# Mutating a nanobody against ribosomal protein bL21

The target was bL21, a protein of the large ribosomal subunit, from Candidatus Niyogibacteria. The site combined a strand edge, nearby hydrophobic side chains and a glutamate-bearing loop.

Target sequence (possibly a single domain): MKFAIVRIAGKQYFVEPGKKIKTEKIEAPEKGNEIKFGDVLLYGDGSKIEVGRPKVAGAEVKAEFLGVKRAKKVIVFRYKSKTRARTKRGHRQHFSELLIKDINFGK

Starting nanobody: QVQLQESGGGLVQAGGSLTLSCAVSGLISSIGAVGWFRQAPGKEREFVAAIRLDGDIMYYTDSVKGRFTISRDNAKNTVFLQMNSLKPEDTAVYYCAAARRSRRYNLSSEERYHYWGQGTQVTVSS

Backbone model:
């Protein structure tokens, strides 16, 4: 049972083959749907754990890019207390959805 | 404010290997991604590979997947393109390019890259 902790765009994610993760929006691959992540902070395979210093050398995570999706609408208020002026704006944050395909170590 | 210098190009037989280097100097902390592009004679410059520095997120064009590997050495501020199983159609001038840090990257698009090297020739003979 493989797992890893990867850093993607400044945030850390626990990943396992066959599981999806949601990240901040990242670029779609030019062609196909494969993306690789090399900033592996920790790797485990059920019998051993490798801790990065700062990265686990020779480790990478292969993922399938599933697309960019919109999160639920987020209402942002700007507020100035003395004047009670505020601006209501609806924002939809985008995120990338990835299916983790494999975690490789030593290759 | 950022300078790029390619090296490692040359003549190689089909099936051979070369490693290109891109040394990045100047205001390096402003750089969020480095990419490689190539231009064959009579063709438009095309995307080859890129690495996003905030996670070593690696992208490759389909024609080089499995043969080329992009990587970097943080200590030397150098990005590498390892090219294996070279084919005559890989013959081109290879350019490295750097993009300023951003919340979003379109790494296969030339317009995203703010700094460019002079290019290094790779010639693959049959």
């Amino acid at each position: 049972m493989k797992f890893a902790i990867v850093r993607i765009a400044g945030k850390q994610y626990f990943v396992e083959p066959g599981k999806k993760i949601k990240t901040e929006k990242i670029e779609a691959p030019e062609k196909g749907n494969e993306i690789k992540f090399g900033d592996v902070l920790l790797y485990g395979d059920g019998s051993k754990i490798e801790v990065g210093r700062p990265k686990v050398a020779g480790a990478e995570v292969k993922a399938e890019f599933l697309g960019v999706k919109r999160a639920k609408k987020v209402i942002v208020f700007r507020y100035k207390s003395k004047t009670r002026a505020r601006t209501k704006r609806g924002h939809r944050q985008h995120f990338s959805e990835l299916l983790i395909k494999d975690i490789n170590f030593g290759k | 404010q950022v300078q790029l210098q390619e090296s490692g190009g040359g003549l190689v037989q089909a099936g051979g290997s070369l490693t290109l280097s891109c040394a990045v100097s100047g205001l390096i902390s402003s750089i969020g991604a480095v990419g490689w592009f190539r231009q064959a004679p009579g063709k438009e410059r095309e995307f080859v590979a890129a690495i996003r520095l905030d996670g070593d997120i690696m992208y490759y064009t389909d024609s080089v997947k499995g043969r080329f590997t992009i990587s970097r050495d943080n200590a030397k501020n150098t990005v590498f393109l390892q090219m294996n199983s070279l084919k005559p159609e890989d013959t081109a001038v290879y350019y490295c390019a750097a993009a300023r840090r951003s919340r979003r990257y379109n790494l296969s698009s030339e317009e995203r890259y703010h700094y460019w090297g002079q290019g290094t020739q790779v010639t693959v003979s049959s």

Every structure and binding effect here was computed, with nothing measured in the lab. Numbering runs sequentially along each chain, without an antibody scheme.

Initially, nanobody CDR2 residues G55, D56 and M58 made backbone hydrogen bonds with target D39, G38 and K36, while CDR3 lay against target E27 and E30. Each candidate was made from the best design so far, called the parent.

## 1. R52V

Predicted binding was improved by R52V, which became the parent. The CDR2 arginine had only grazed target A9, K25, I26 and E27, and valine made no lasting contact. Nanobody I57 gained packing on target I26, although framework contacts with target E30 were lost. Removing a bulky, underused side chain may have let CDR2 settle.

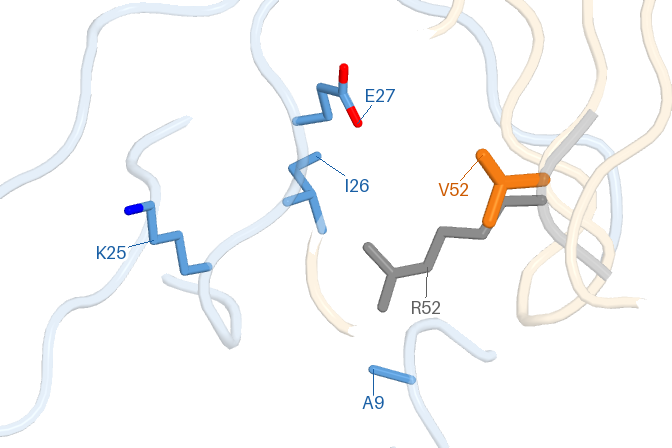
R52V beside target A9, K25, I26 and E27, with the old side chain gray, the new one orange and target residues blue. Only one of the repeated predictions is pictured each time, with dashes for its possible hydrogen bonds; the text counts only contacts that most of the models share.

## 2. V52R + N106Y

V52R + N106Y was predicted to weaken binding and was dropped. Arginine resumed its glancing contacts, and nanobody I57 lost target I26. In CDR3, the backbone of N106 had hydrogen-bonded to target E27, which tyrosine merely brushed. Undoing the previous gain could explain the result, leaving tyrosine's share unclear.

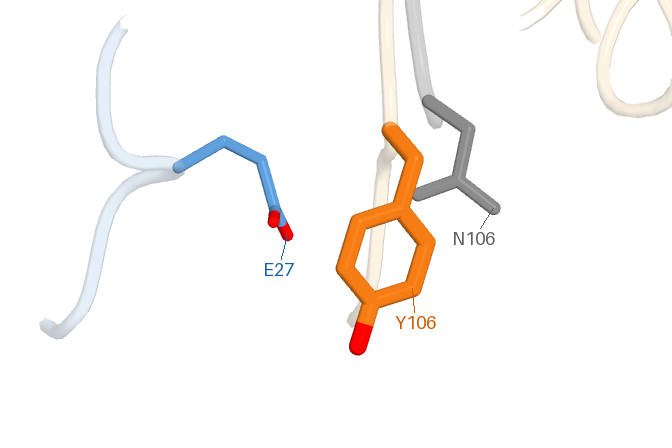
N106Y beside target E27.

## 3. D54Y + G55Q + L107R

With D54Y + G55Q + L107R, predicted binding was greatly reduced, and the parent stayed. D54 had rested on target A9, G55 had bonded to the target D39 backbone, and L107 had skimmed target E27. No reliable complex emerged. Larger side chains may have crowded the CDR2 turn, but no mutation was tested alone.

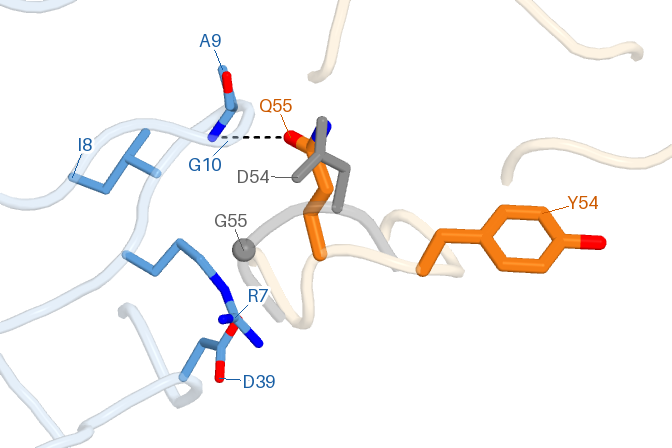
G55Q and D54Y near target R7, A9 and D39.

## 4. N106Y + S108D

The CDR3 pair N106Y + S108D was predicted to strengthen binding and joined V52 in the parent. Y106 traded the bond to target E27 for packing on target P29 and E30. Where serine had simply leaned on target E30, D108 hydrogen-bonded to the backbone of target E30 and K31, despite the nearby like charge.

Nanobody L107 also gained a backbone bond with target A28, and R112 a salt bridge with target E27. Aromatic rings pack well on proline, and carboxylates suit backbone amides, so either mutation may have helped.

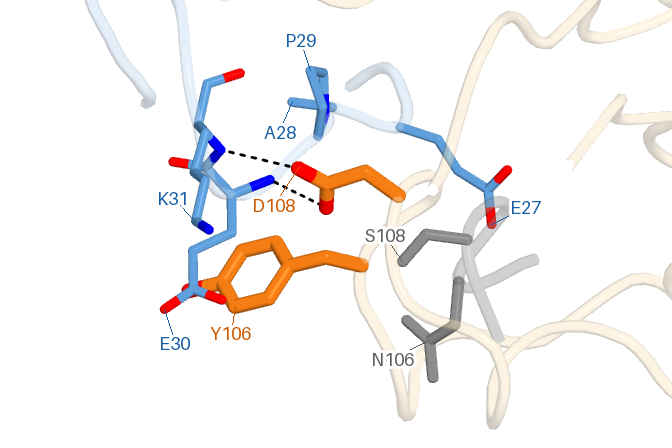
S108D and N106Y along the target loop from E27 to K31.

## 5. D54Y + D56W + Y106N

D54Y + D56W + Y106N sharply reduced predicted binding and was discarded. In the parent, D54 had bonded to the target A9 backbone, D56 had formed a salt bridge with target K55, and Y106 had covered target P29 and E30. The candidate could not be placed reliably, perhaps because it gave up both charge pairing and loop packing.

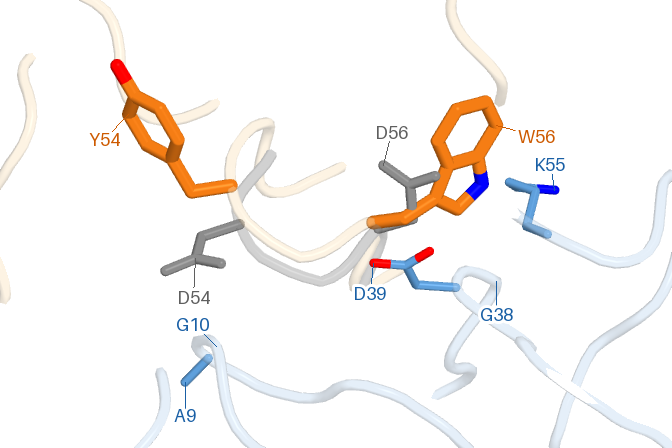
D56W and D54Y near target A9, G38 and K55.

## 6. I57V + D108F

Predicted binding was much reduced by I57V + D108F, so neither was kept. The shorter valine held target F37 but no longer reached target I26. Phenylalanine lay on target A28, P29 and E30 without aspartate's hydrogen bonds, and nanobody Y106 lost its packing. The new greasy contact apparently could not offset these losses.

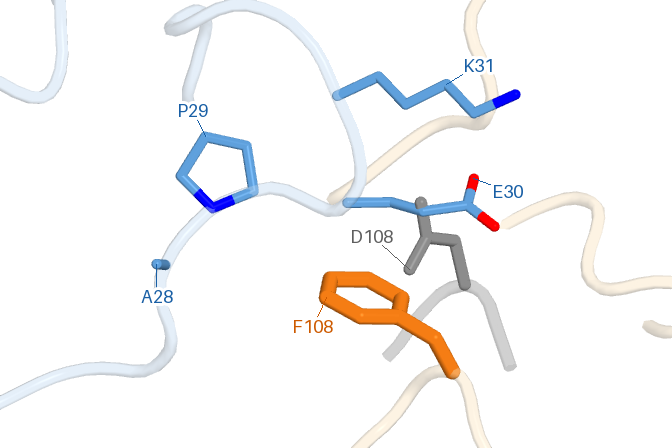
D108F against target A28, P29, E30 and K31.

## 7. V52R

On its own, V52R was predicted to weaken binding greatly, and valine stayed. Arginine formed a salt bridge with target E27, which valine had hardly reached. However, target A28 lost both its packing with nanobody Y59 and its backbone bond with L107. In this parent, accommodating the salt bridge seemingly cost more than it returned.

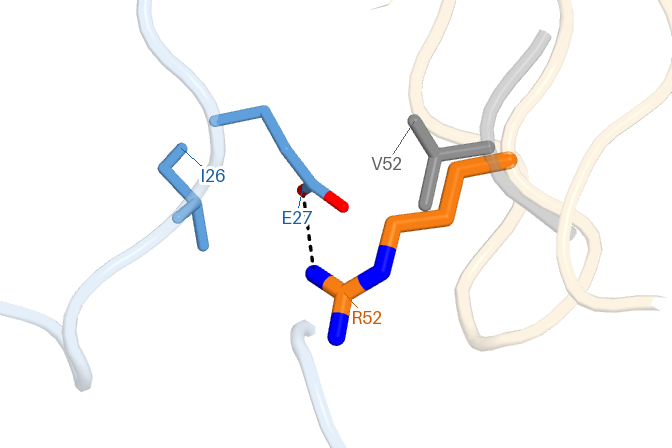
V52R beside target I26 and E27.

## 8. M58Q + Y106N

M58Q + Y106N left predicted binding far weaker and was rejected. M58 had lain along target K36 while pairing with its backbone, and Y106 had rested on target P29 and E30. No dependable pose was found. Polar amides may be poor substitutes for these packing surfaces.

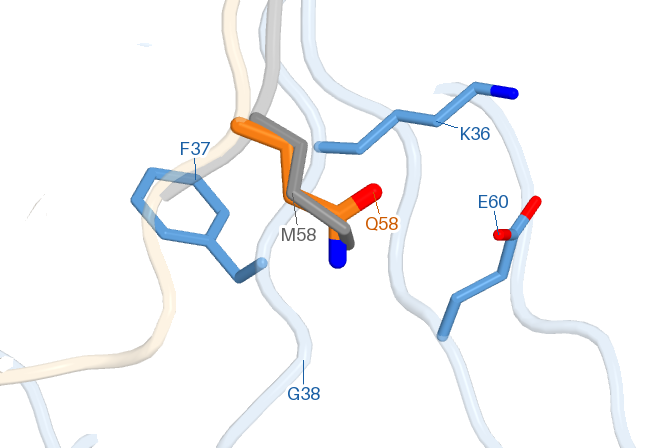
M58Q near target K36, F37, G38 and E60.

## 9. G55N + L107T

For G55N + L107T, predicted binding was again greatly reduced, leaving the parent in place. G55 had lightly touched target R7 and F37 through D39, while L107 had packed against target E27 and A28. The new arrangement was uncertain. Lost glycine flexibility and threonine's shorter reach were both plausible causes.

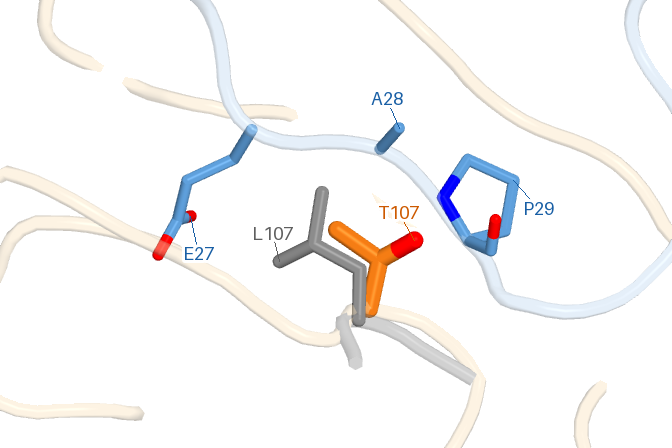
L107T laid onto the parent's pose, near target E27, A28 and P29.

## 10. D54L + I57Y

D54L + I57Y was predicted to weaken binding severely and went no further. The nanobody adopted a different pose. Position 54 moved from target A9 to L42, and position 57 left target I26 and F37 for F3, F14 and I49, with a hydrogen bond to the target G46 backbone. Tyrosine may have been too large for the original patch.

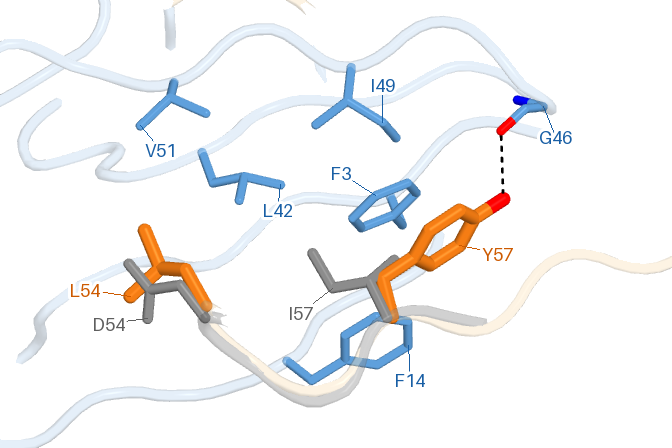
I57Y and D54L near target F3, F14, L42 and I49, with the old binder laid onto the new pose.

## 11. I57N

The single mutation I57N greatly reduced predicted binding, so isoleucine was retained. It had nestled against target I26 and F37, whereas the asparagine variant had no trustworthy placement. Because asparagine is similar in size but polar, this suggested that the patch needed a hydrophobic partner.

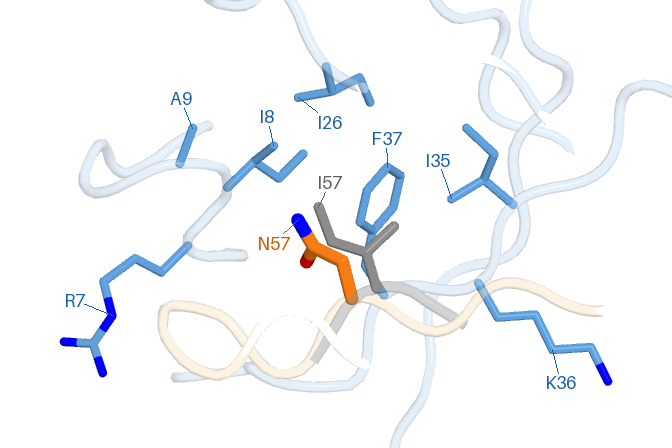
I57N among target I8, I26, I35 and F37.

## 12. I57L + Y59I + D108I

Predicted binding fell steeply with I57L + Y59I + D108I, which was set aside. Y59 had bonded to the target E27 backbone and packed against target A28, P29 and I35. Isoleucine could reproduce neither its side-chain hydrogen bonding nor that of D108, and leucine changed the shape facing target F37. Without a credible pose, the cause remained open.

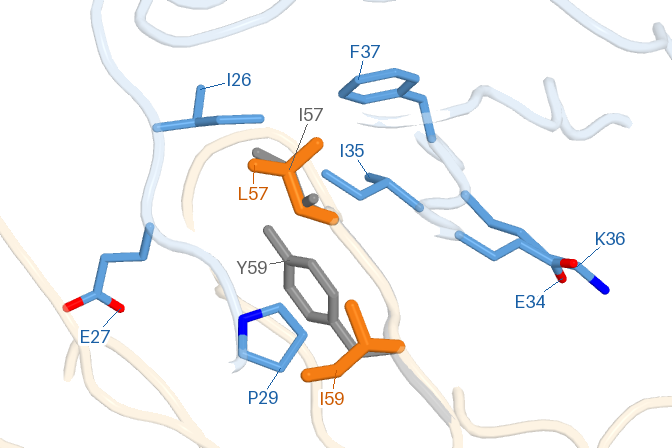
I57L and Y59I laid onto the parent's pose, near target I26, E27, I35 and F37.

## 13. M58T + Y59G

M58T + Y59G was predicted to weaken binding substantially and was not adopted. Threonine shortened the side chain along target K36, and glycine removed the ring contacting target P29 and I35. The complex could not be modelled with confidence, consistent with CDR2 losing much of its contact surface.

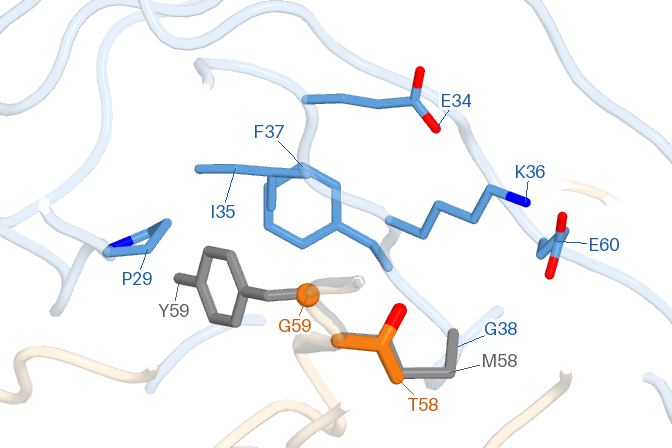
Y59G and M58T laid onto the parent's pose, near target P29, I35 and K36.

## 14. G32Y + V52R + D108S

With G32Y + V52R + D108S, predicted binding was improved, and this became the parent. In CDR1, where glycine had made no stable contact, Y32 packed against target E27 and hydrogen-bonded to it. R52 added a salt bridge to that glutamate. S108 gave up aspartate's backbone bonds but hydrogen-bonded to target E30 without charge repulsion.

The target A28 contacts lost in candidate 7 disappeared here too. The opposite outcome therefore pointed to help from Y32, S108 or both.

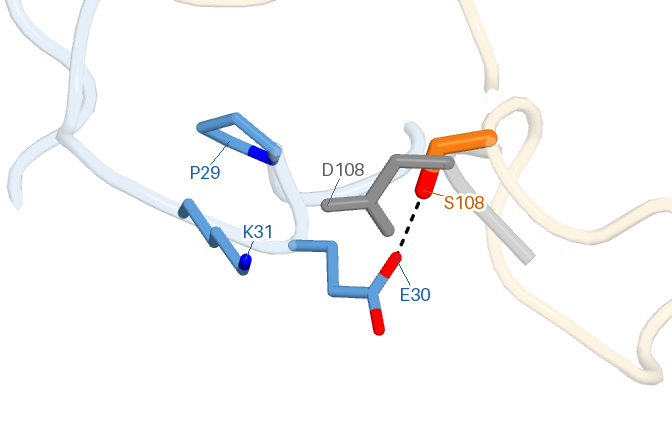
D108S beside target P29, E30 and K31.

## 15. Y59N + Y106R + R112K

Y59N + Y106R + R112K strongly reduced predicted binding, and the parent stood. It removed the tyrosine rings contacting target P29 and replaced an arginine paired with target E27. No convincing pose remained. Since lysine preserved the charge, lost aromatic packing seemed the likelier cause.

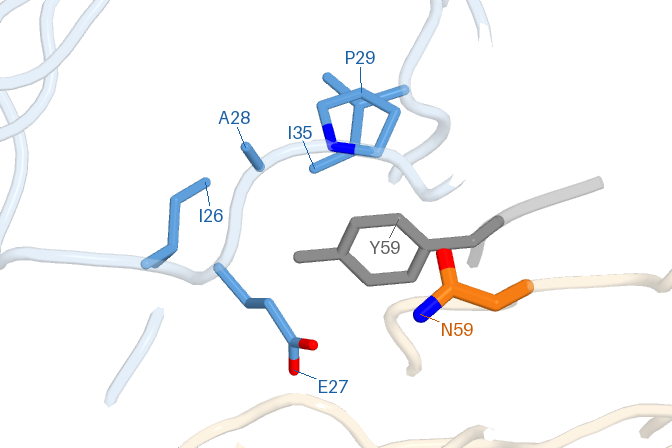
Y59N near target E27, P29 and I35.

## 16. D56P + Y59D + R112E

D56P + Y59D + R112E was predicted to weaken binding drastically and was discarded. D56 had paired with the target G38 backbone and target K55, but proline offers neither an amide hydrogen nor a charge. The other mutations put acids where Y59 and R112 had engaged target E27. Repulsion was plausible, although no reliable structure showed it.

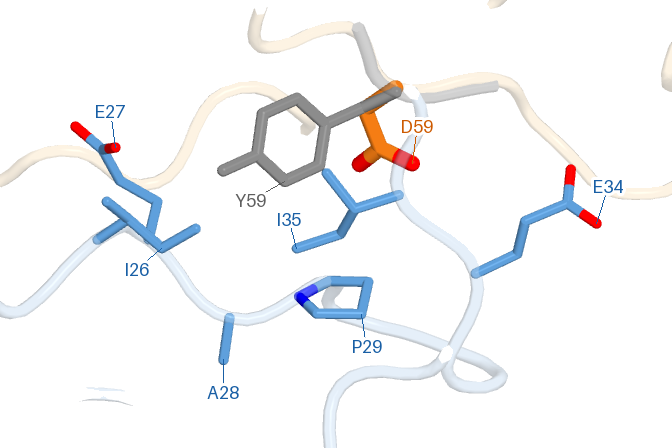
Y59D laid onto the parent's pose, near target E27, P29 and I35.

## The best design and what this target wants

Candidate 14 was best overall, with predicted binding greatly improved over the start and a confidently modelled interface. Its net mutations were G32Y + N106Y, since positions 52 and 108 had reverted.

Final nanobody: QVQLQESGGGLVQAGGSLTLSCAVSGLISSIYAVGWFRQAPGKEREFVAAIRLDGDIMYYTDSVKGRFTISRDNAKNTVFLQMNSLKPEDTAVYYCAAARRSRRYYLSSEERYHYWGQGTQVTVSS

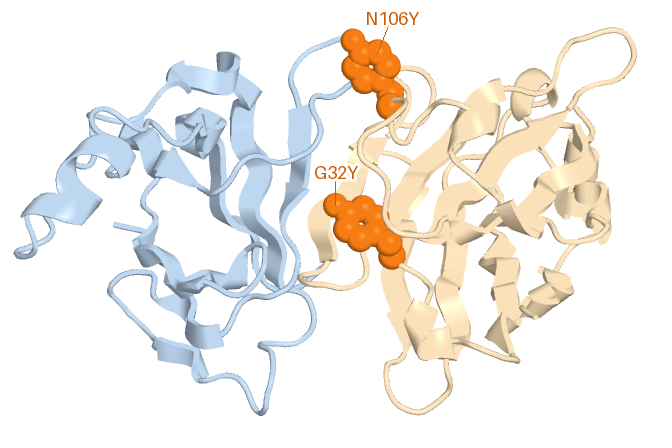
The final complex, with the target pale blue, the binder pale orange and side chains differing from the start as orange spheres.

The predictions favored a CDR2 that paired its backbone with target K36 and G38. Its preferred side chains were an acid at 56 for target K55, isoleucine at 57 for target I26 and F37, methionine at 58 along target K36, and tyrosine at 59 against target P29 and I35. Of these, only position 57 was tested alone.

At the acidic loop, they favored tyrosine at 106 over target P29, small polar S108 beside target E30, and hydrogen-bond donors or positive charges (Y32, R52 and R112) around target E27. Arginine at 52 depended on its neighbors, so a salt bridge alone was no guarantee.

The predictions argued against a polar residue at nanobody position 57 and, from combined mutations only, against enlarging the turn at 54 to 56, removing the tyrosines at 59 and 106, or facing target E27 with acids.